# Reshaping a minibinder against a putative pre-16S rRNA nuclease

The target is a putative pre-16S rRNA nuclease from the Parcubacteria group: MKEYLGVDWGEKRIGLAVGNDEIKIATPFKTVANLEELLAVIEAEAIESLVIGDPRKMSGAAANNPLWLDFMARLQKKSACSVILLDERLSSLAADALPGTKKTKASRDEIAATLILQSYFDQVI

The starting design is a minibinder of 64 residues: DSIKRIIKYMSAIDRITRFEARYVKELAEKGVDPEGVIEFIEFLNEQIEKIEDKIEELIEKLKQ

The site joins a target strand-and-loop region, roughly V18 to F29, to a helical surface that includes I111, T114, L115 and Q118. Binder helix 1 spans both, forming salt bridges from R5, K8 and R22 to target E22, E3 and E110. Helix 2 lies against target I23, I25, P28 and the helical surface.

All structures and changes in binding described here come from computation, not experiment. Each candidate adds its swaps to the parent sequence, the best design so far, and is compared with it.

## A12→W/Y23→F/K54→F

The candidate A12→W/Y23→F/K54→F ranks better than the start. On helix 1, A12 has no steady contact, whereas W12 reaches target G19, I23 and T27. F23 keeps the tyrosine's packing on target I111 but gives up T104 and S107. On helix 2, F54 covers target E22 and I23, as the lysine does. Extra nonpolar burial around I23 plausibly helps, though no swap can be credited alone. All three enter the parent sequence.

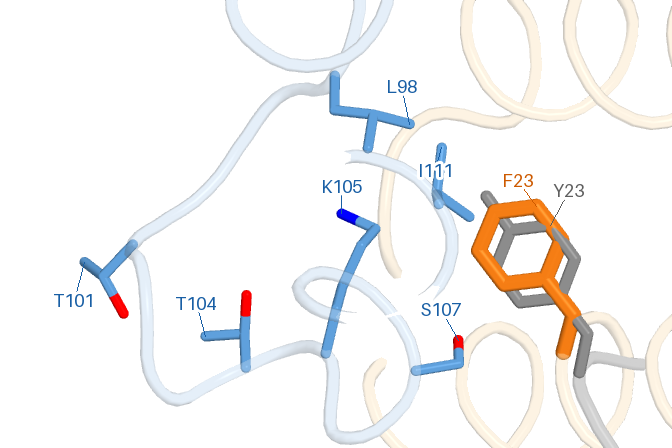
Y23→F near target T104, S107 and I111, with the old side chain gray, the new one orange and target residues blue. Here and below, any dashes link polar atoms that lie close in one sampled model; the discussion ignores those that don't recur across predictions.

## F19→P/G36→L

Predicted binding is far weaker with F19→P/G36→L. Midway along helix 1, F19 touches target P28, S107, E110 and I111, and proline holds none of these. L36 on helix 2 gains target A97, but the hydrogen bond from binder E26 to target S107 disappears. Proline lacks a backbone NH and may distort the helix. Both swaps are dropped.

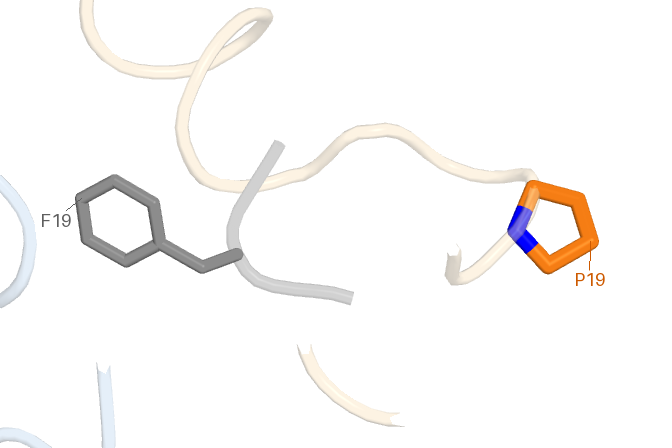
F19→P, with the old binder laid onto the new pose and no target residue close enough to draw.

## I16→T/L27→E

I16→T/L27→E is computed to be favorable. Both sit on helix 1. L27 rests against target K105, while E27 forms a salt bridge with R108, a sensible match for this basic patch. T16 only grazes target T27, where isoleucine packs. The charge pair is the more apparent explanation, although it is not tested alone. Both swaps carry forward.

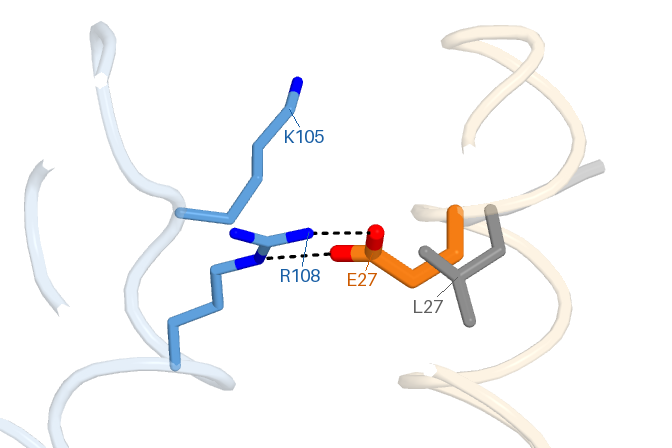
L27→E beside target K105 and R108.

## F19→A/K30→A

F19→A/K30→A ranks level with the parent sequence, which stays. A19 retains only target P28. A30 loses the lysine's contact with target K105, but also removes a positive charge near R108. Relief of that repulsion may offset lost packing, or the ring at 19 may matter less than its contacts suggest.

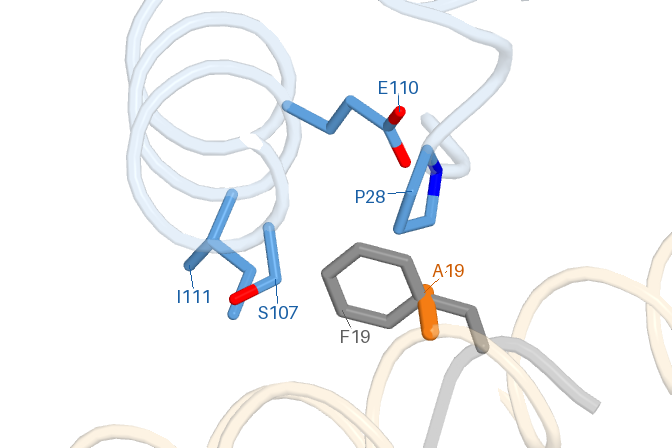
F19→A among target P28, S107, E110 and I111.

## Q47→M/F54→H

Q47→M/F54→H ranks lower and is set aside. From helix 2, Q47 hydrogen-bonds to target Q118 and the backbone of A26. Methionine preserves only the packing on target I25. H54 keeps its predecessor's contacts and adds a hydrogen bond to target E22, which apparently cannot make up for losing the glutamine's amide.

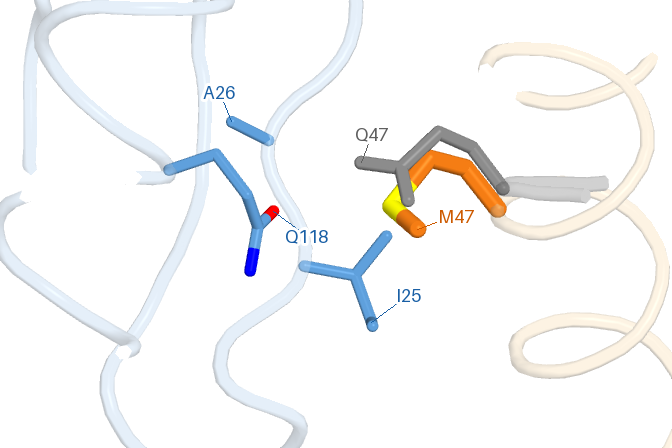
Q47→M near target I25, A26 and Q118.

## F43→W/I51→T

The helix 2 pair F43→W/I51→T ranks far worse and is discarded. W43 still meets target T114, L115 and Q118, but misses L93. The smaller, more polar T51 keeps target I23 and loses I25. Binder Q47 also loses its bond to the target backbone, suggesting that the helix sits less snugly.

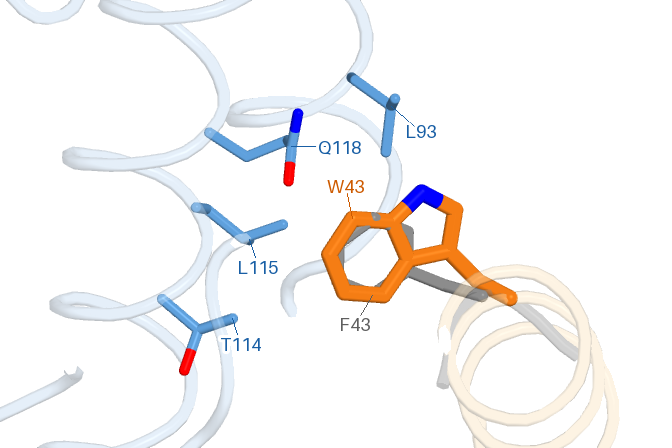
F43→W with target L93, T114, L115 and Q118.

## R5→K/Y9→H/F23→S

R5→K/Y9→H/F23→S is predicted to be severely damaging and is not kept. No reliable binding pose emerges, so only the old contacts offer clues. R5 pairs with target E22, Y9 hydrogen-bonds to N20 and E22, and F23 covers S107 and I111. Shortening all three may loosen both ends of helix 1.

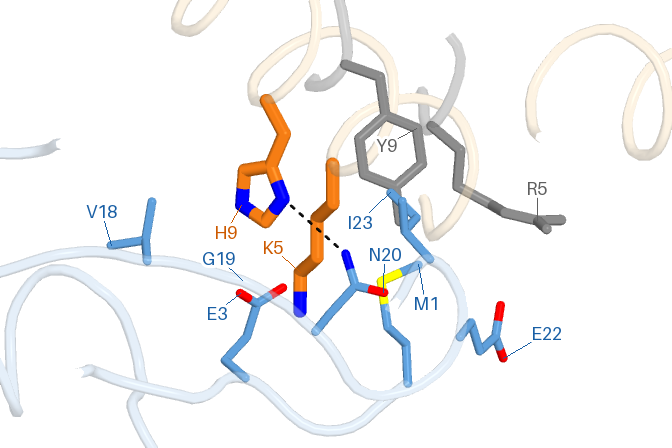
Y9→H and R5→K near target N20, E22 and I23.

## K8→E/F23→M

With K8→E/F23→M, predicted binding is essentially unchanged, and so is the parent sequence. E8 replaces a salt bridge to target E3 with a like-charge pairing, so that bridge seems dispensable here. M23 keeps contact with target I111, suggesting that a flexible nonpolar chain can stand in for the ring.

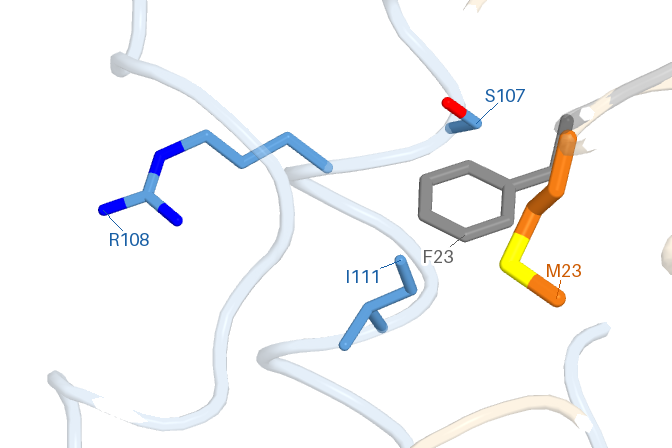
F23→M near target S107, R108 and I111.

## R15→S/E27→Y

R15→S/E27→Y ranks far lower. On helix 1, R15 hydrogen-bonds to target T27 and the P28 backbone while lying against F29. Serine is too short to take over. Y27 forfeits the salt bridge to target R108 and finds no stable replacement. Either loss could matter, and neither swap is retained.

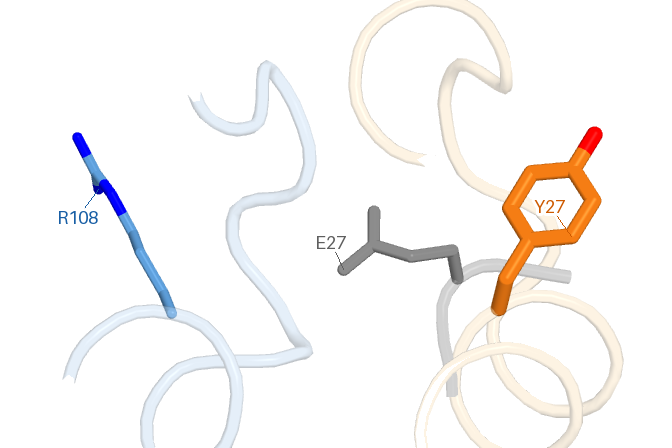
E27→Y beside target R108.

## K8→L/Y9→P/F40→L

Computed to be strongly unfavorable, K8→L/Y9→P/F40→L is abandoned. The model cannot place it with confidence. Proline removes the group that bonds to target N20 and E22, and may disrupt helix 1. The other swaps remove the charge facing target E3 and the helix 2 ring touching A97 and I111.

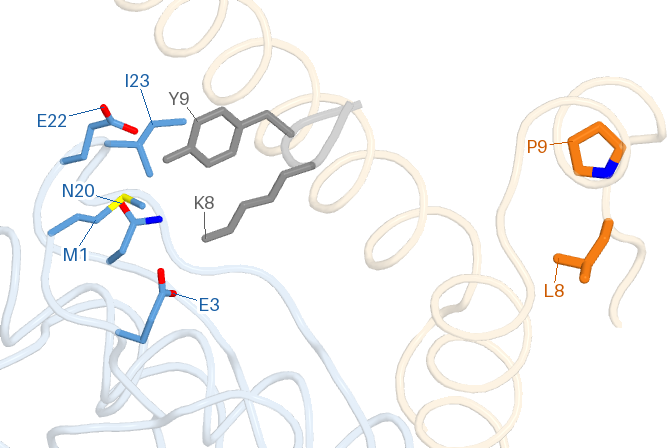
Y9→P and K8→L near target E3, N20 and E22, with the variant laid onto the earlier design's pose.

## Y9→F/I51→L

Y9→F/I51→L gives weaker predicted binding, so the parent sequence stands. F9 packs against target N20 and I23, but without a hydroxyl it cannot hydrogen-bond to N20 or E22. L51 holds target I25 and loses I23. Even conservative swaps can remove specific contacts.

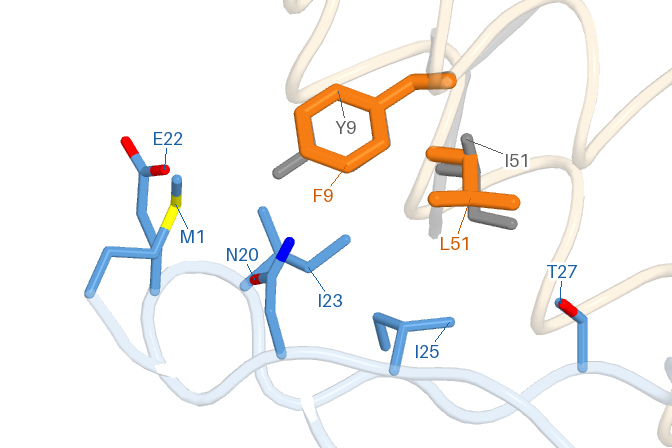
Y9→F and I51→L around target N20, E22, I23 and I25.

## K30→E/F40→I/Q47→N

K30→E/F40→I/Q47→N ranks much worse and is rejected. Its pose is too uncertain to read. In principle, E30 suits target K105 and R108, and I40 stays nonpolar opposite A97 and I111. Asparagine, one carbon shorter than glutamine, may fail to span target A26 and Q118, but the cause is unresolved.

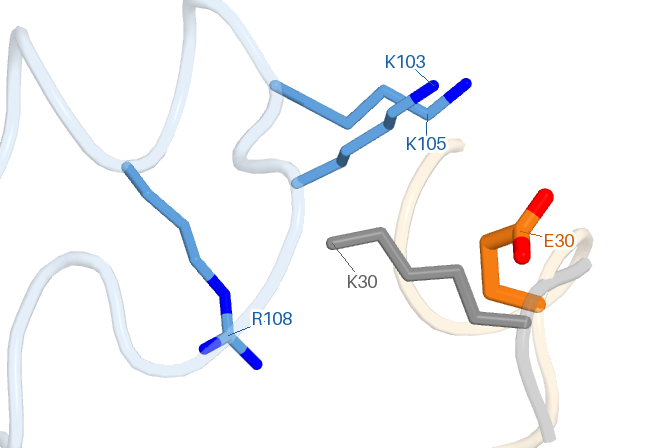
K30→E near target K103, K105 and R108, with the variant laid onto the earlier design's pose.

## R5→T/F23→Y

R5→T/F23→Y is computed to be unfavorable and goes no further. T5 hardly reaches target E22, ending that salt bridge. Restoring tyrosine at 23 keeps target I111 but loses S107, and binder E27 parts from target R108. The lost charge pairs and the added hydroxyl could each contribute.

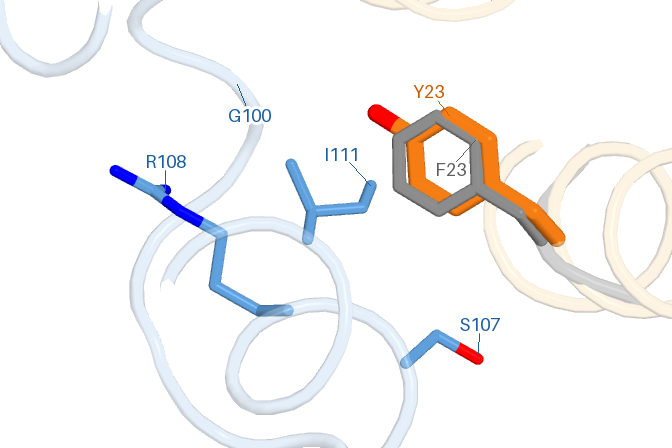
F23→Y near target S107, R108 and I111.

## E26→H/L44→R

Predicted binding is much weaker for E26→H/L44→R, which is left behind. On helix 1, H26 trades a hydrogen bond to target S107 for contact with T104. On helix 2, L44 packs against target P28, whereas arginine merely brushes it and its neighbors. A charge probably fits this nonpolar spot poorly.

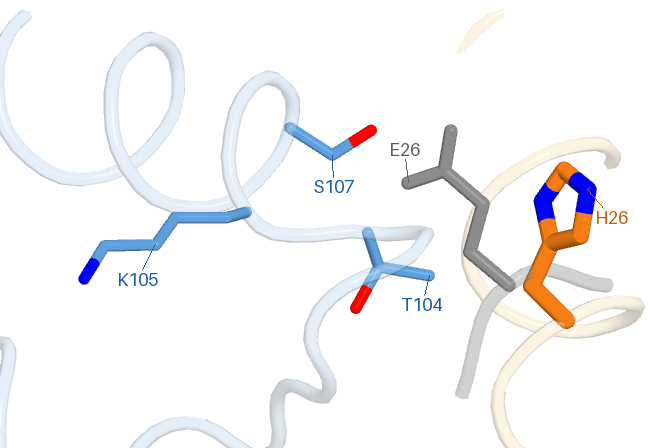
E26→H near target T104, K105 and S107.

## K8→E/R15→M

K8→E/R15→M ranks far below the parent sequence and yields no dependable pose, so it is dropped. Since K8→E is tolerated alongside F23→M, suspicion falls on position 15. Methionine offers length but cannot donate arginine's hydrogen bonds to target T27 and P28.

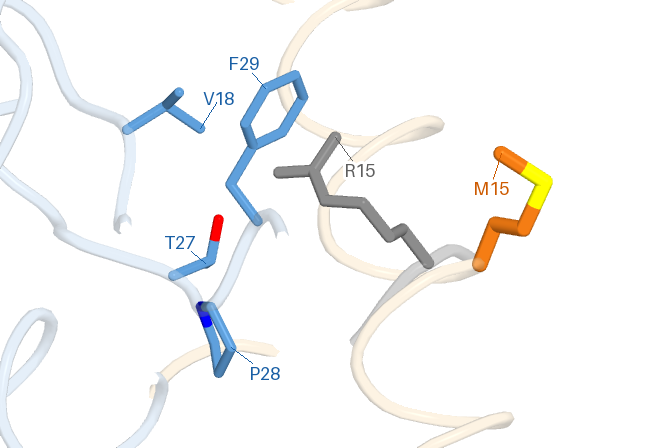
R15→M near target T27, P28 and F29, with the variant laid onto the earlier design's pose.

## E26→D/F40→I

E26→D/F40→I is predicted to be advantageous. The shorter D26 keeps the hydrogen bond to target S107 and adds contact with K105. I40 touches target L93 and L98 as well as A97 and I111. Binder F23 now reaches target L98, E29 pairs with K105, and K30 bonds to T104. Together, the smaller side chains may let the surfaces settle closer, and the earlier setback involving I40 seems to depend on its companion swaps. This becomes the parent sequence.

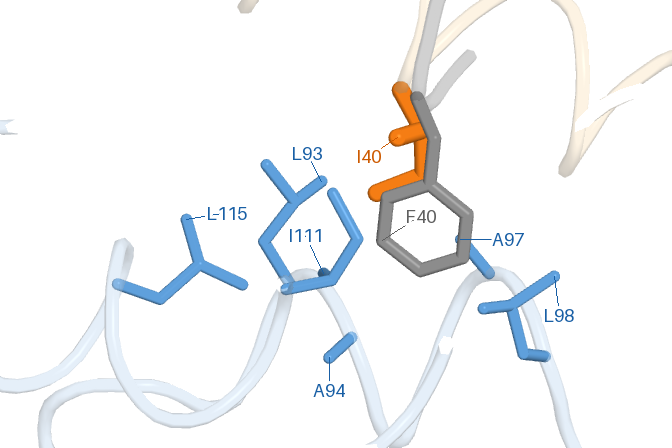
F40→I among target L93, A97, L98 and I111.

## R18→S/F43→W

R18→S/F43→W is predicted to be tolerated, with no gain to carry forward. Position 18 on helix 1 has no lasting target contact either way. W43 preserves the packing on target L93, T114, L115 and Q118. This points toward I51→T in the earlier tryptophan candidate, although the parent sequence has since changed.

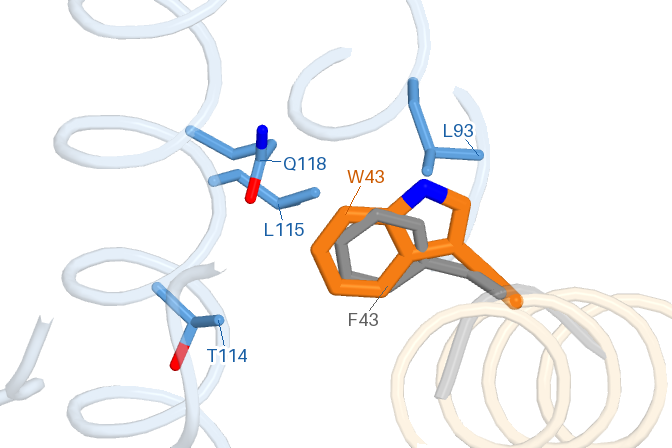
F43→W beside target L93, T114, L115 and Q118.

## L44→K/K50→R

L44→K/K50→R ranks far worse, lacks a trustworthy pose and is not adopted. L44 now packs against both target P28 and I111, so lysine would bring a charge between nonpolar groups, echoing L44→R. The swap at 50, on helix 2 beside target I25, conserves charge and seems the less likely cause.

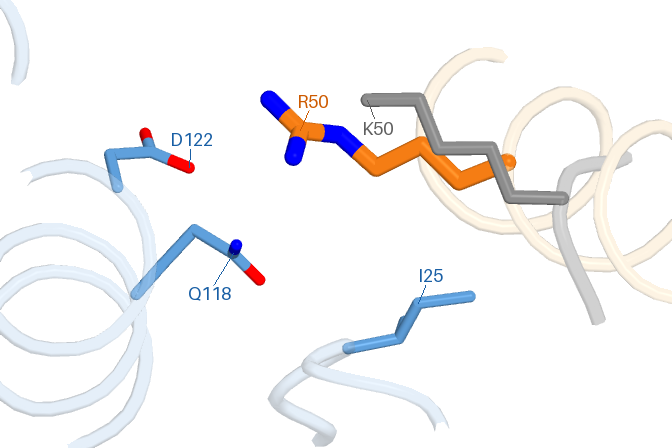
K50→R near target I25, Q118 and D122.

## R5→L/Y9→E/F19→A

R5→L/Y9→E/F19→A is computed to be highly unfavorable and is discarded. No pose can be assigned with confidence. L5 cannot form the salt bridge to target E22, and E9 would bring a negative charge beside that same acid. F19→A is tolerated alongside K30→A, making these two the likelier causes.

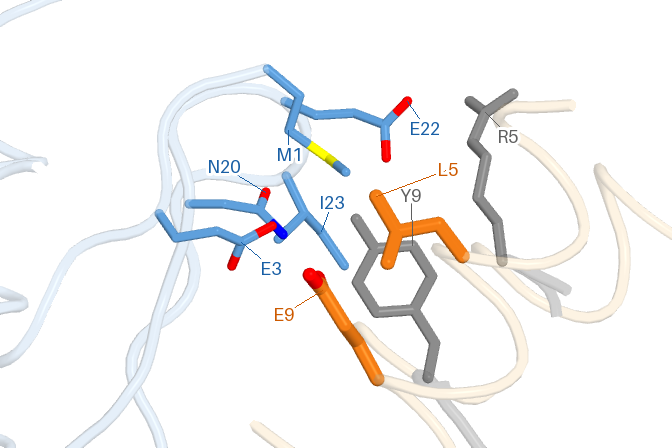
Y9→E and R5→L near target N20, E22 and I23, with the variant laid onto the earlier design's pose.

## The resulting design

The best design carries A12→W/I16→T/Y23→F/E26→D/L27→E/F40→I/K54→F. It ranks far better than the start, and its interface is predicted with confidence.

Its sequence is: DSIKRIIKYMSWIDRTTRFEARFVKDEAEKGVDPEGVIEIIEFLNEQIEKIEDFIEELIEKLKQ

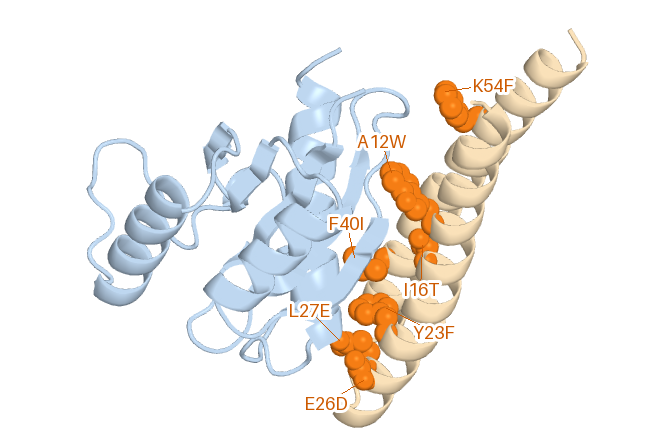
The final complex, with the target pale blue, the binder pale orange and side chains that differ from the start as orange spheres.

## What this target wants

Because the swaps come in groups, these preferences are inferences. Along the target's strands and loops, the predictions favor precise polar contacts: binder R5 and Y9 at target E22 and N20, R15 at T27 and P28, and Q47 bridging A26 and Q118. Nonpolar bulk from binder W12, I51 and F54 surrounds target I23.

Against the target's helices, the predictions favor nonpolar side chains: phenylalanine or methionine at binder 23, isoleucine at 40 when paired with D26, an aromatic ring at 43 and leucine at 44. Acids at binder 26, 27 and 29 suit the patch formed by target K105, S107 and R108. Binder positions 8 and 18 appear more forgiving, and F19 can give way to alanine in at least one setting.

The predictions argue against prolines within helix 1, a positive charge at 44, a small polar residue at 51, and swaps that shorten or remove the hydrogen-bonding groups at 5, 9, 15 and 47.